# Substitutions in a nanobody against a Bacillales YuzF family protein

The target is a YuzF family protein from Bacillales.

Target sequence: MYSQAPDSPMQVMLVEPYVYATLRSIIGKRVVIDTSRGPVNGMIRDVKPDHVVIQEYDSTFFVRISEIIWVMPES

Starting nanobody, numbered sequentially rather than by an antibody scheme: QVQLVESGGGLVQAGGSLRLSCAASGSTSSINVMGWYRQAPGKQRDFLAVISSNGDTVYADSVKGRFTISRDNAKNTAYLQMNSLKVEDTAVYYCAAYDRDNLRAIYWGQGTQVTVSS

Predicted structure:
Amino acid sequence: MYSQAPDSPMQVMLVEPYVYATLRSIIGKRVVIDTSRGPVNGMIRDVKPDHVVIQEYDSTFFVRISEIIWVMPES
Amino acid sequence: QVQLVESGGGLVQAGGSLRLSCAASGSTSSINVMGWYRQAPGKQRDFLAVISSNGDTVYADSVKGRFTISRDNAKNTAYLQMNSLKVEDTAVYYCAAYDRDNLRAIYWGQGTQVTVSS
Repeated sequence: MYSQAPDSPMQVMLVEPYVYATLRSIIGKRVVIDTSRGPVNGMIRDVKPDHVVIQEYDSTFFVRISEIIWVMPES
Repeated sequence: QVQLVESGGGLVQAGGSLRLSCAASGSTSSINVMGWYRQAPGKQRDFLAVISSNGDTVYADSVKGRFTISRDNAKNTAYLQMNSLKVEDTAVYYCAAYDRDNLRAIYWGQGTQVTVSS
């Protein structure tokens, strides 16, 4: 039996195999992501197995999934 | 510019509870996430919990079920209720705030000491 847990927000470092699918499900949404190298704000444009592509205005950020501490979708 | 002031730390026996507060002041209208971290001597700063202005939360697994983060948006204040405290929870606890308009900024408080005695 499985539970219908909320997908967002989430702590990434504990469920890495599911993180990719969860991040793909919110492509097109704005997020705040904290990483070991600092926070990133923007819209998720794409998710690859090892990184997330975030766009904020003219800036594009490539965030390795292994460096993500937490992800908070914005409404 | 945002300033964060933590309070509520102190000495408590194992099994006890403490409630930490973090009041934000200054240019607070663009703060979208507030949170708590801790750092024990000789260790890296560890994530504990974050809360959005909508009330959505994320917890580190190490504290899930024992710690509860909450937020009063009118007061720009975040709270950390810590129950069932253990000696390993001894650390300096830091408040953090994340600013949407200052894309790469994390604001940090000065920290408040929590000491759990056996």

All structures and outcomes here are computed predictions, and no binding has been measured.

## 1. V33N and T57A

If V33N and T57A are made, the binder is predicted to bind the target far worse. In the starting design, V33 in CDR1 rests against the target's W70, while T57 in CDR2 makes no lasting contact. The mutant cannot be placed reliably on the target, so its new contacts are unknown. Asparagine puts a polar amide where a hydrophobic side chain met an indole ring, which makes it the likelier culprit, though the substitutions are not tested separately. The starting sequence remains the working design.

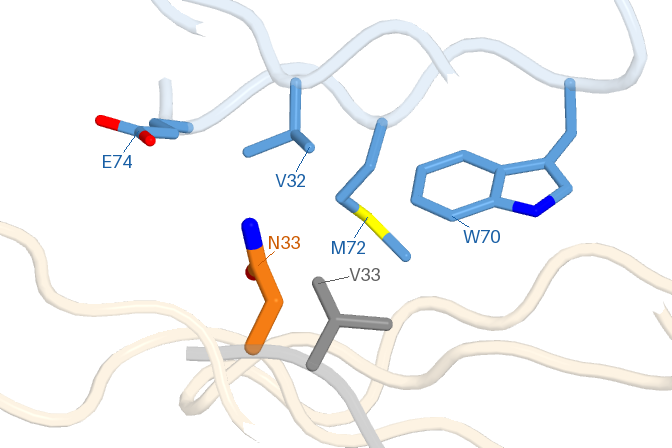
V33N beside target V32, W70, M72 and E74, with the old side chain gray, the new one orange and the target's residues blue. Only one of the repeated predictions is pictured each time, with dashes for its possible hydrogen bonds; only those that persist from model to model count as bonds in the text.

## 2. V50G and D56W

Here's my read on V50G with D56W, both in CDR2: probably a large loss in predicted affinity. The binder's V50 also leans on target W70, and its D56 only grazes target M72. No dependable complex emerges for the mutant. Glycine removes the side chain that helps cover the tryptophan, while the new ring at 56 may need more room than is available. Neither substitution is kept.

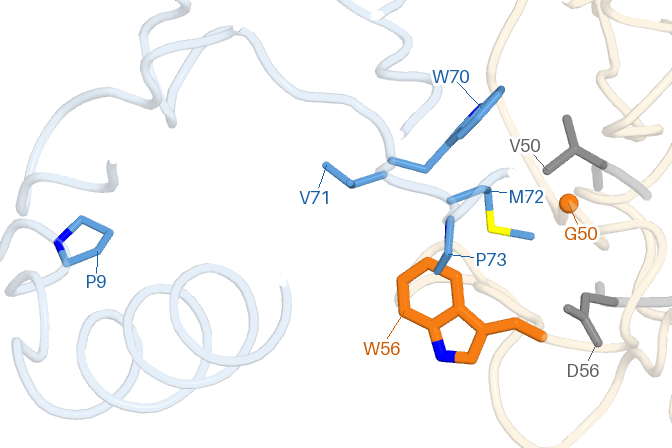
D56W and V50G with target W70, V71, M72 and P73.

## 3. N32Y and L103Q

Introduced into the binder, N32Y and L103Q give a predicted affinity that is improved. N32 in CDR1 offers a hydrogen bond to target E74. Tyrosine instead lies against target V32, M72 and E74 and hydrogen-bonds to the backbone of target P73. A ring with a polar tip plausibly suits this spot, where nonpolar side chains sit beside available backbone.

In CDR3, L103 touches target N41 and E56 and bonds to N41 through its own backbone. Glutamine loses E56 but stays against N41 and hydrogen-bonds to that residue's backbone. The binder's D99 also gains a backbone hydrogen bond to N41. The tyrosine's broader contact is an attractive explanation, but the credit belongs to the pair, and both enter the working design.

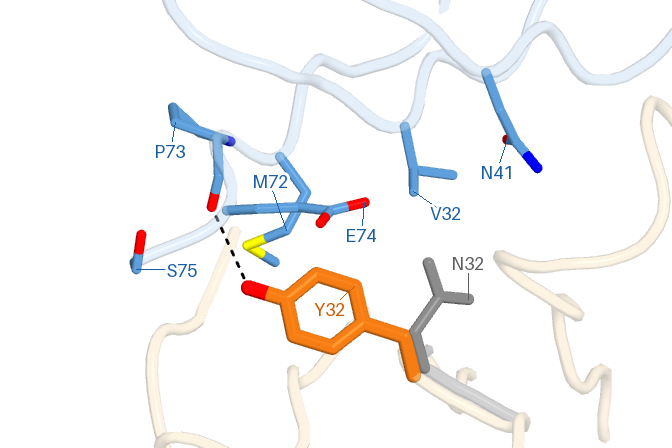
N32Y among target V32, N41, M72, P73, E74 and S75.

## 4. V33I and A105Y

With V33I and A105Y, the binder is expected to bind about as tightly as the working design. Isoleucine meets the same target residues that valine now does: V32, W70 and M72. In CDR3, A105 has no stable contact, and tyrosine only brushes target P39.

The binder also shifts on the target. Its Y32 gains a hydrogen bond to target N41 but gives up the P73 backbone bond and the contact with E74, and its D99 loses the bond to N41. These changes appear to roughly cancel, and the working design stays as it is.

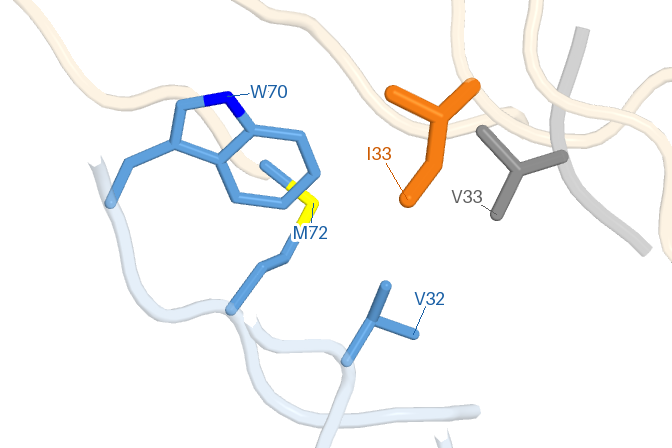
V33I against target V32, W70 and M72.

## 5. V50P and I51M

If V50P and I51M are made, modelled binding becomes much weaker. These CDR2 neighbours have different roles: V50 contacts target W70, whereas I51 is only just within reach of target M72. The mutant has no trustworthy binding position. Proline lacks a backbone NH and fits poorly in a strand, so it may distort the segment facing W70, although methionine could contribute too. Both are discarded.

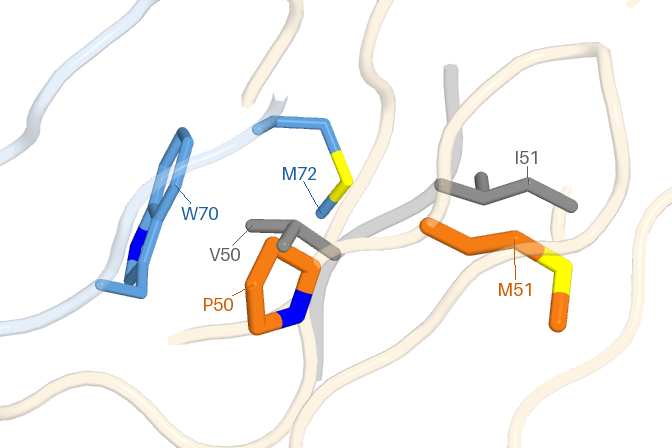
V50P and I51M near target W70 and M72.

## 6. V33I, Q103L and A105Y

My read on V33I, Q103L and A105Y together: probably no real difference in predicted affinity. I33 again preserves valine's contacts with target V32, W70 and M72. Leucine at 103 stays against target N41 but cannot make glutamine's side-chain hydrogen bonds, and Y105 finds no regular partner. Elsewhere, the binder's Y32 loses its hold on target P73 and E74, and its Y98 leaves target D34.

This mutant differs from mutant 4 only at position 103, and the two fare alike, which suggests little preference between leucine and glutamine in this setting. The working design is unchanged.

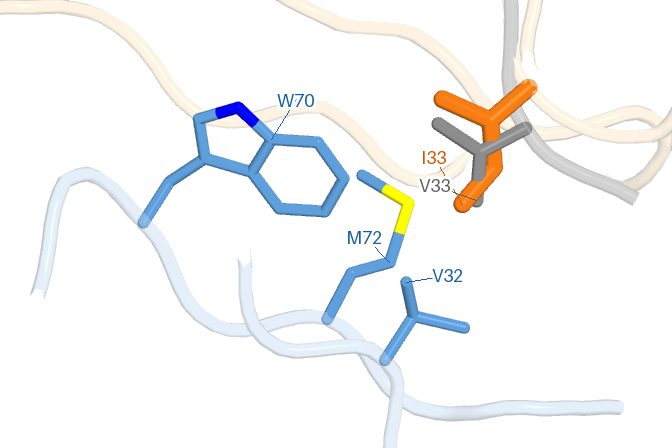
V33I alongside target V32, W70 and M72.

## 7. V33M, S52L and Y98F

Introduced together, V33M, S52L and Y98F give a computed affinity that is severely compromised. In the working design, V33 sits against target V32, W70 and M72, S52 in CDR2 touches M72, and Y98 in CDR3 lies on target D34, P39 and W70. The mutant yields no credible complex.

Making an interface more hydrophobic does not ensure that it fits. Methionine and leucine both add bulk near M72 and may crowd it, while phenylalanine removes a hydroxyl near the acidic D34. The blame cannot be divided, and none is retained.

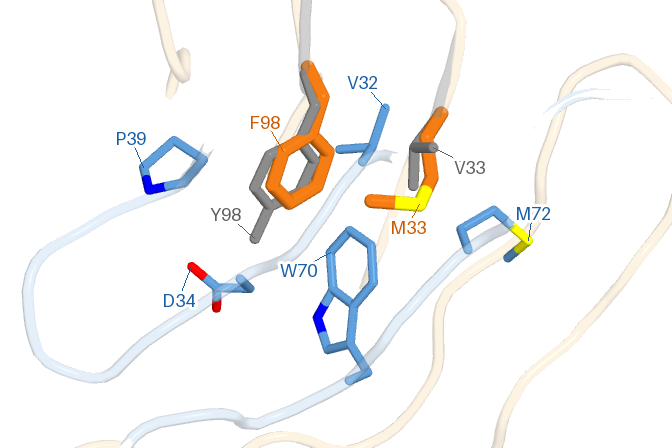
V33M and Y98F, overlaid on the working design's pose, with target V32, D34, P39, W70 and M72.

## 8. T57M, D101S and A105Y

With T57M, D101S and A105Y, the binder is expected to bind more tightly. Neither position 57 in CDR2 nor 101 in CDR3 holds a contact before or after, and Y105 merely skims target P39. The changes show up at other binder residues: D56 settles against target P73, R104 hydrogen-bonds to target N41, and Y98 trades target D34 and W70 for V32. D99 loses its bond to N41.

The substituted residues' own contacts do not explain the gain. They may alter how the loops sit, and removing the charge at 101 may help near an acidic target residue such as E74. All three join the working design.

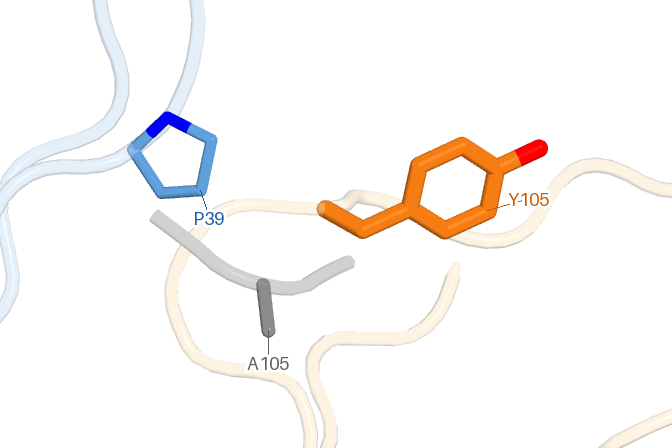
A105Y near target P39.

## 9. Y32W and V50W

If Y32W and V50W are made, the binder is predicted to bind far worse. Its Y32 spans target V32, M72, P73 and E74 and bonds to the P73 backbone, while its V50 fits against target W70 and M72. The mutant's placement is too uncertain to show new contacts. Tryptophan at 32 lacks the tyrosine hydroxyl, and at 50 it may simply be too large. Every mutant that replaces V50 fares badly, though always with a second substitution. The working design stands.

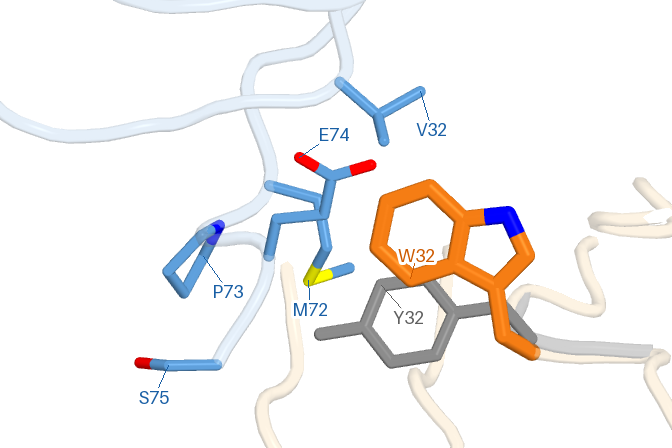
Y32W, superimposed on the working design's pose, with target V32, M72, P73, E74 and S75.

## 10. Y32T, S52Q and R104T

Here's my read on Y32T, S52Q and R104T: probably a steep fall in predicted affinity. Threonine at 32 keeps none of the tyrosine's contacts with target V32, M72, P73 and E74. Glutamine at 52 touches target M72 just as serine does. In CDR3, threonine at 104 gives up arginine's hydrogen bond to target N41 for a glancing touch on P39, and the binder's D56 comes off target P73. The likeliest reading is that both threonines are too short to reach the old partners. The mutant is set aside.

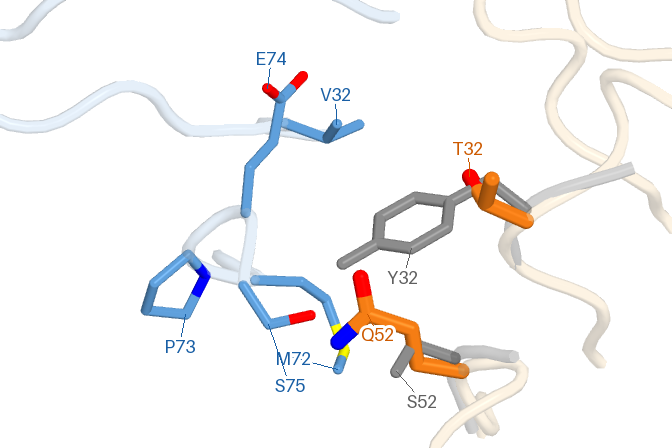
Y32T and S52Q with target V32, M72, P73, E74 and S75.

## 11. D56L and R100Y

Introduced into the binder, D56L and R100Y give a predicted affinity that is sharply reduced. D56 rests on target P73, and R100 in CDR3 hydrogen-bonds to the backbone of target E74. The mutant settles into no convincing arrangement. Leucine looks chemically reasonable beside a proline, so suspicion falls more on losing arginine's reach and positive charge near a glutamate. That remains an inference, and both substitutions are dropped.

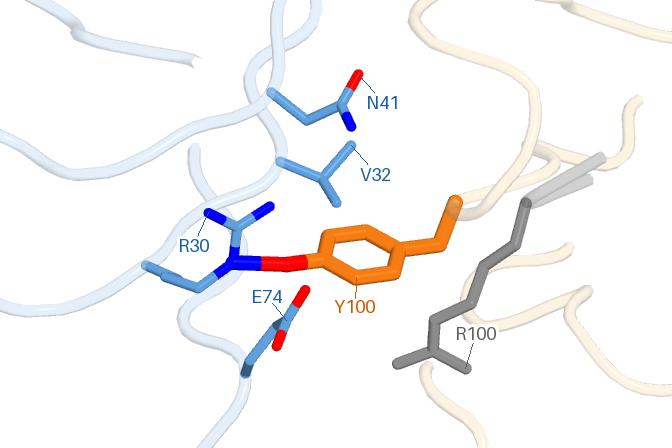
R100Y with target R30, V32, N41 and E74.

## 12. I51W, V58W and Y105W

With I51W, V58W and Y105W, the binder is expected to bind much less tightly. V58 in CDR2 contacts target W70, while I51 and Y105 only skirt target M72 and P39, respectively. No reliable complex is found for the mutant. Swapping a compact valine for tryptophan could crowd W70, and the ring at 51 might disturb the nanobody's own packing. None is carried forward.

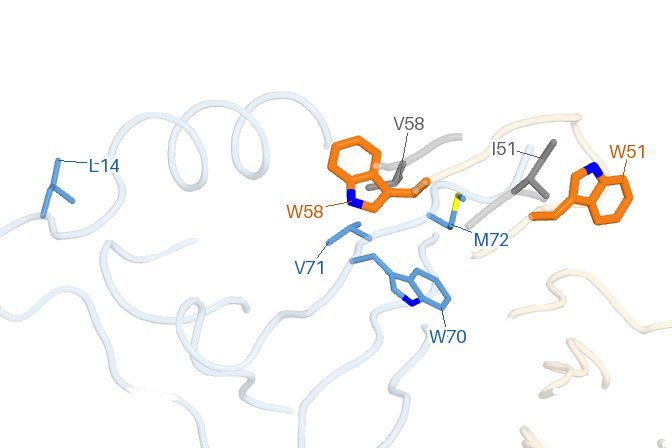
V58W and I51W near target L14, W70, V71 and M72.

## 13. Y32D and Y98G

If Y32D and Y98G are made, the prediction is for far poorer binding. The binder's Y32 covers target V32, M72, P73 and E74, and its Y98 now lies on target V32 and P39. Without them, the binder cannot be positioned with any certainty. Removing both rings strips away much nonpolar surface, and aspartate may also be repelled by E74. The working design keeps its tyrosines.

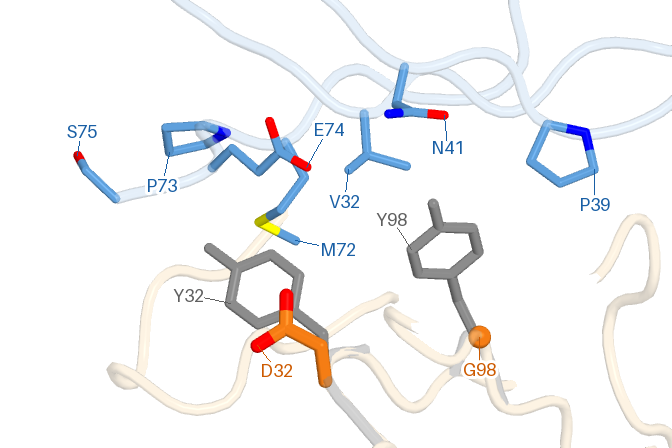
Y32D and Y98G, laid over the working design's pose, with target V32, P39, N41, M72, P73, E74 and S75.

## 14. V33I and Q103L

My read on V33I with Q103L: probably a gain in predicted affinity. In the current working design, V33 reaches target W70 and M72, and the slightly larger isoleucine adds target V32. Q103 touches only target N41, whereas leucine also meets V32 and E74. The binder's Y98 moves from target V32 back to W70, and its R104 exchanges the N41 hydrogen bond for contact with target V40. Better hydrophobic filling around target V32 is a plausible cause.

The same substitutions bring no gain in mutant 6, which differs from this one only in lacking T57M and D101S. Their value therefore seems to depend on the surrounding sequence. Both enter the working design, returning 103 to its original leucine.

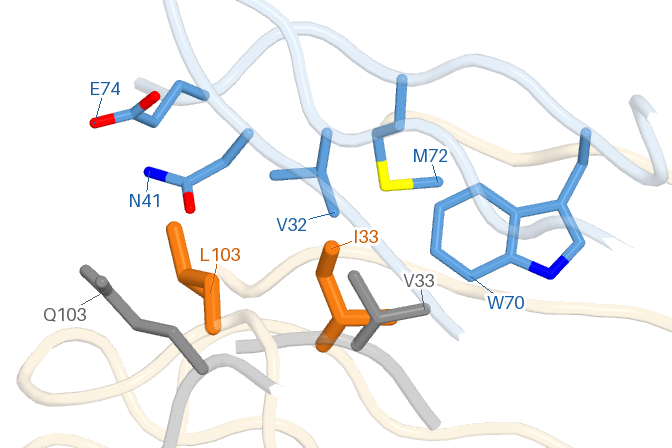
Q103L and V33I with target V32, N41, W70, M72 and E74.

## 15. Y32A, D56L and L103Y

Introduced together, Y32A, D56L and L103Y give a modelled affinity that is compromised. The binder's Y32 now lies along target P73, E74 and S75, hydrogen-bonding to the backbones of P73 and S75, and alanine loses all of this. L56 preserves the contact with target P73, and Y103 preserves those with target V32, N41 and E74. The binder's R104, however, comes away from target V40 and F61. Losing the ring at 32 is the most visible cost, though it is not isolated. The working design is retained.

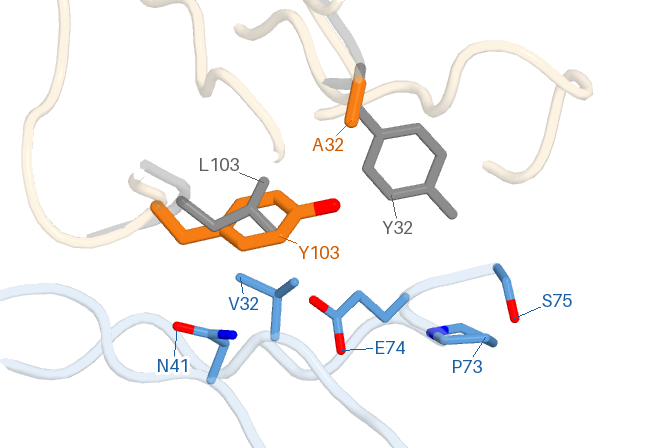
L103Y and Y32A with target V32, N41, P73, E74 and S75.

## 16. I51R and R104K

With I51R and R104K, the binder is expected to bind just about as tightly. Arginine at 51 has the same marginal contact with target M72 as isoleucine. At 104, arginine lies against target V40 and F61, while lysine forms a salt bridge with target E56 instead. The binder's D56 also gains contact with target M72. The charge pair seems to compensate for the lost packing without surpassing it, so the working design does not change.

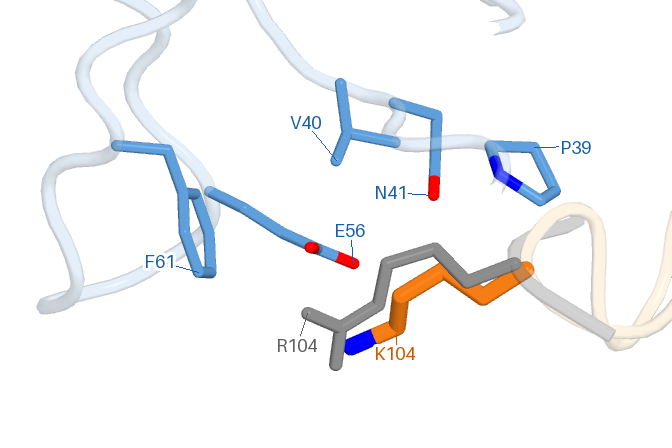
R104K among target P39, V40, N41, E56 and F61.

## 17. Y32D and Y98E

If Y32D and Y98E are made, the binder is predicted to bind the target far worse. Its Y32 holds the target's P73 to S75 stretch, and its Y98 sits on target P39 and W70. The mutant has no well-defined bound position. Each substitution replaces a ring with a carboxylate, near target E74 and D34 respectively, so lost packing and charge repulsion probably combine. Neither is adopted.

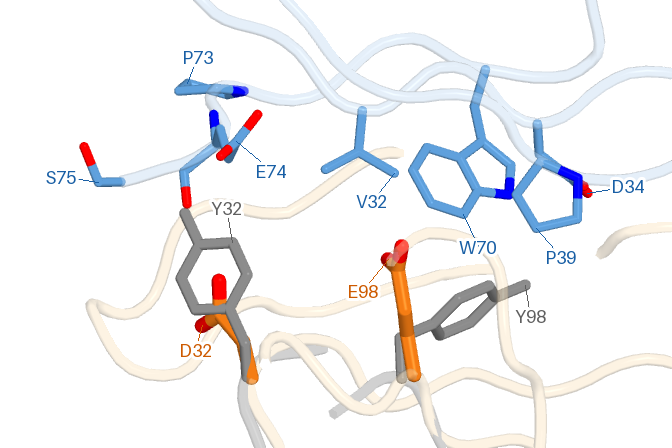
Y98E and Y32D, placed on the working design's pose, with target V32, D34, P39, W70, P73, E74 and S75.

## The resulting design

The best design is mutant 14, which carries N32Y, V33I, T57M, D101S and A105Y relative to the start. It is predicted to bind far better than the starting nanobody, and its interface is modelled with confidence.

Final sequence: QVQLVESGGGLVQAGGSLRLSCAASGSTSSIYIMGWYRQAPGKQRDFLAVISSNGDMVYADSVKGRFTISRDNAKNTAYLQMNSLKVEDTAVYYCAAYDRSNLRYIYWGQGTQVTVSS

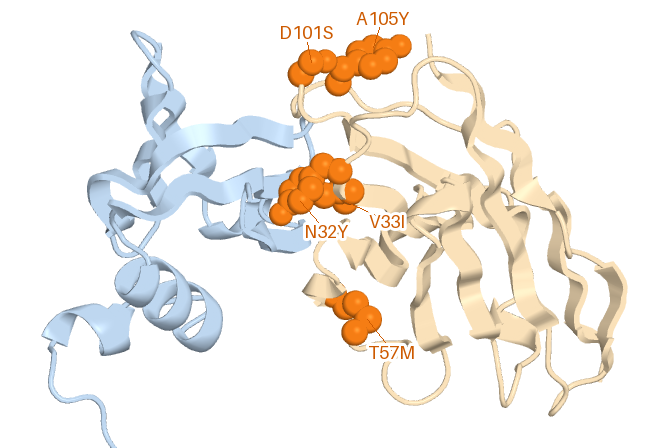
The whole final complex, with the target pale blue, the binder pale orange and the side chains that differ from the start as orange spheres.

## What this target wants from a binder

The predictions favor close, mostly hydrophobic coverage of target W70 and M72. The binder's I33, V50 and V58 supply compact branched side chains, F47 and Y98 add rings against W70, and a small S52 touches M72. Framework Y37 hydrogen-bonds to target D34 and W70, although neither it nor F47 is varied here.

At binder position 32, they favor tyrosine, which can both lie along the target's P73 to S75 loop and bond to its backbone. In CDR3, they favor Y98 and I106 against target P39, leucine at 103 beside target V32 and N41, and a long basic residue at 104, either arginine or lysine. M57, S101 and Y105 help as a group despite making little direct contact.

The predictions disfavor mutants that shrink or acidify the binder's tyrosines at 32 and 98, replace V50 or R100, put asparagine or methionine at 33, or crowd target W70 with tryptophans. Because every mutant combines substitutions, these preferences are firmer for the combinations than for any single residue.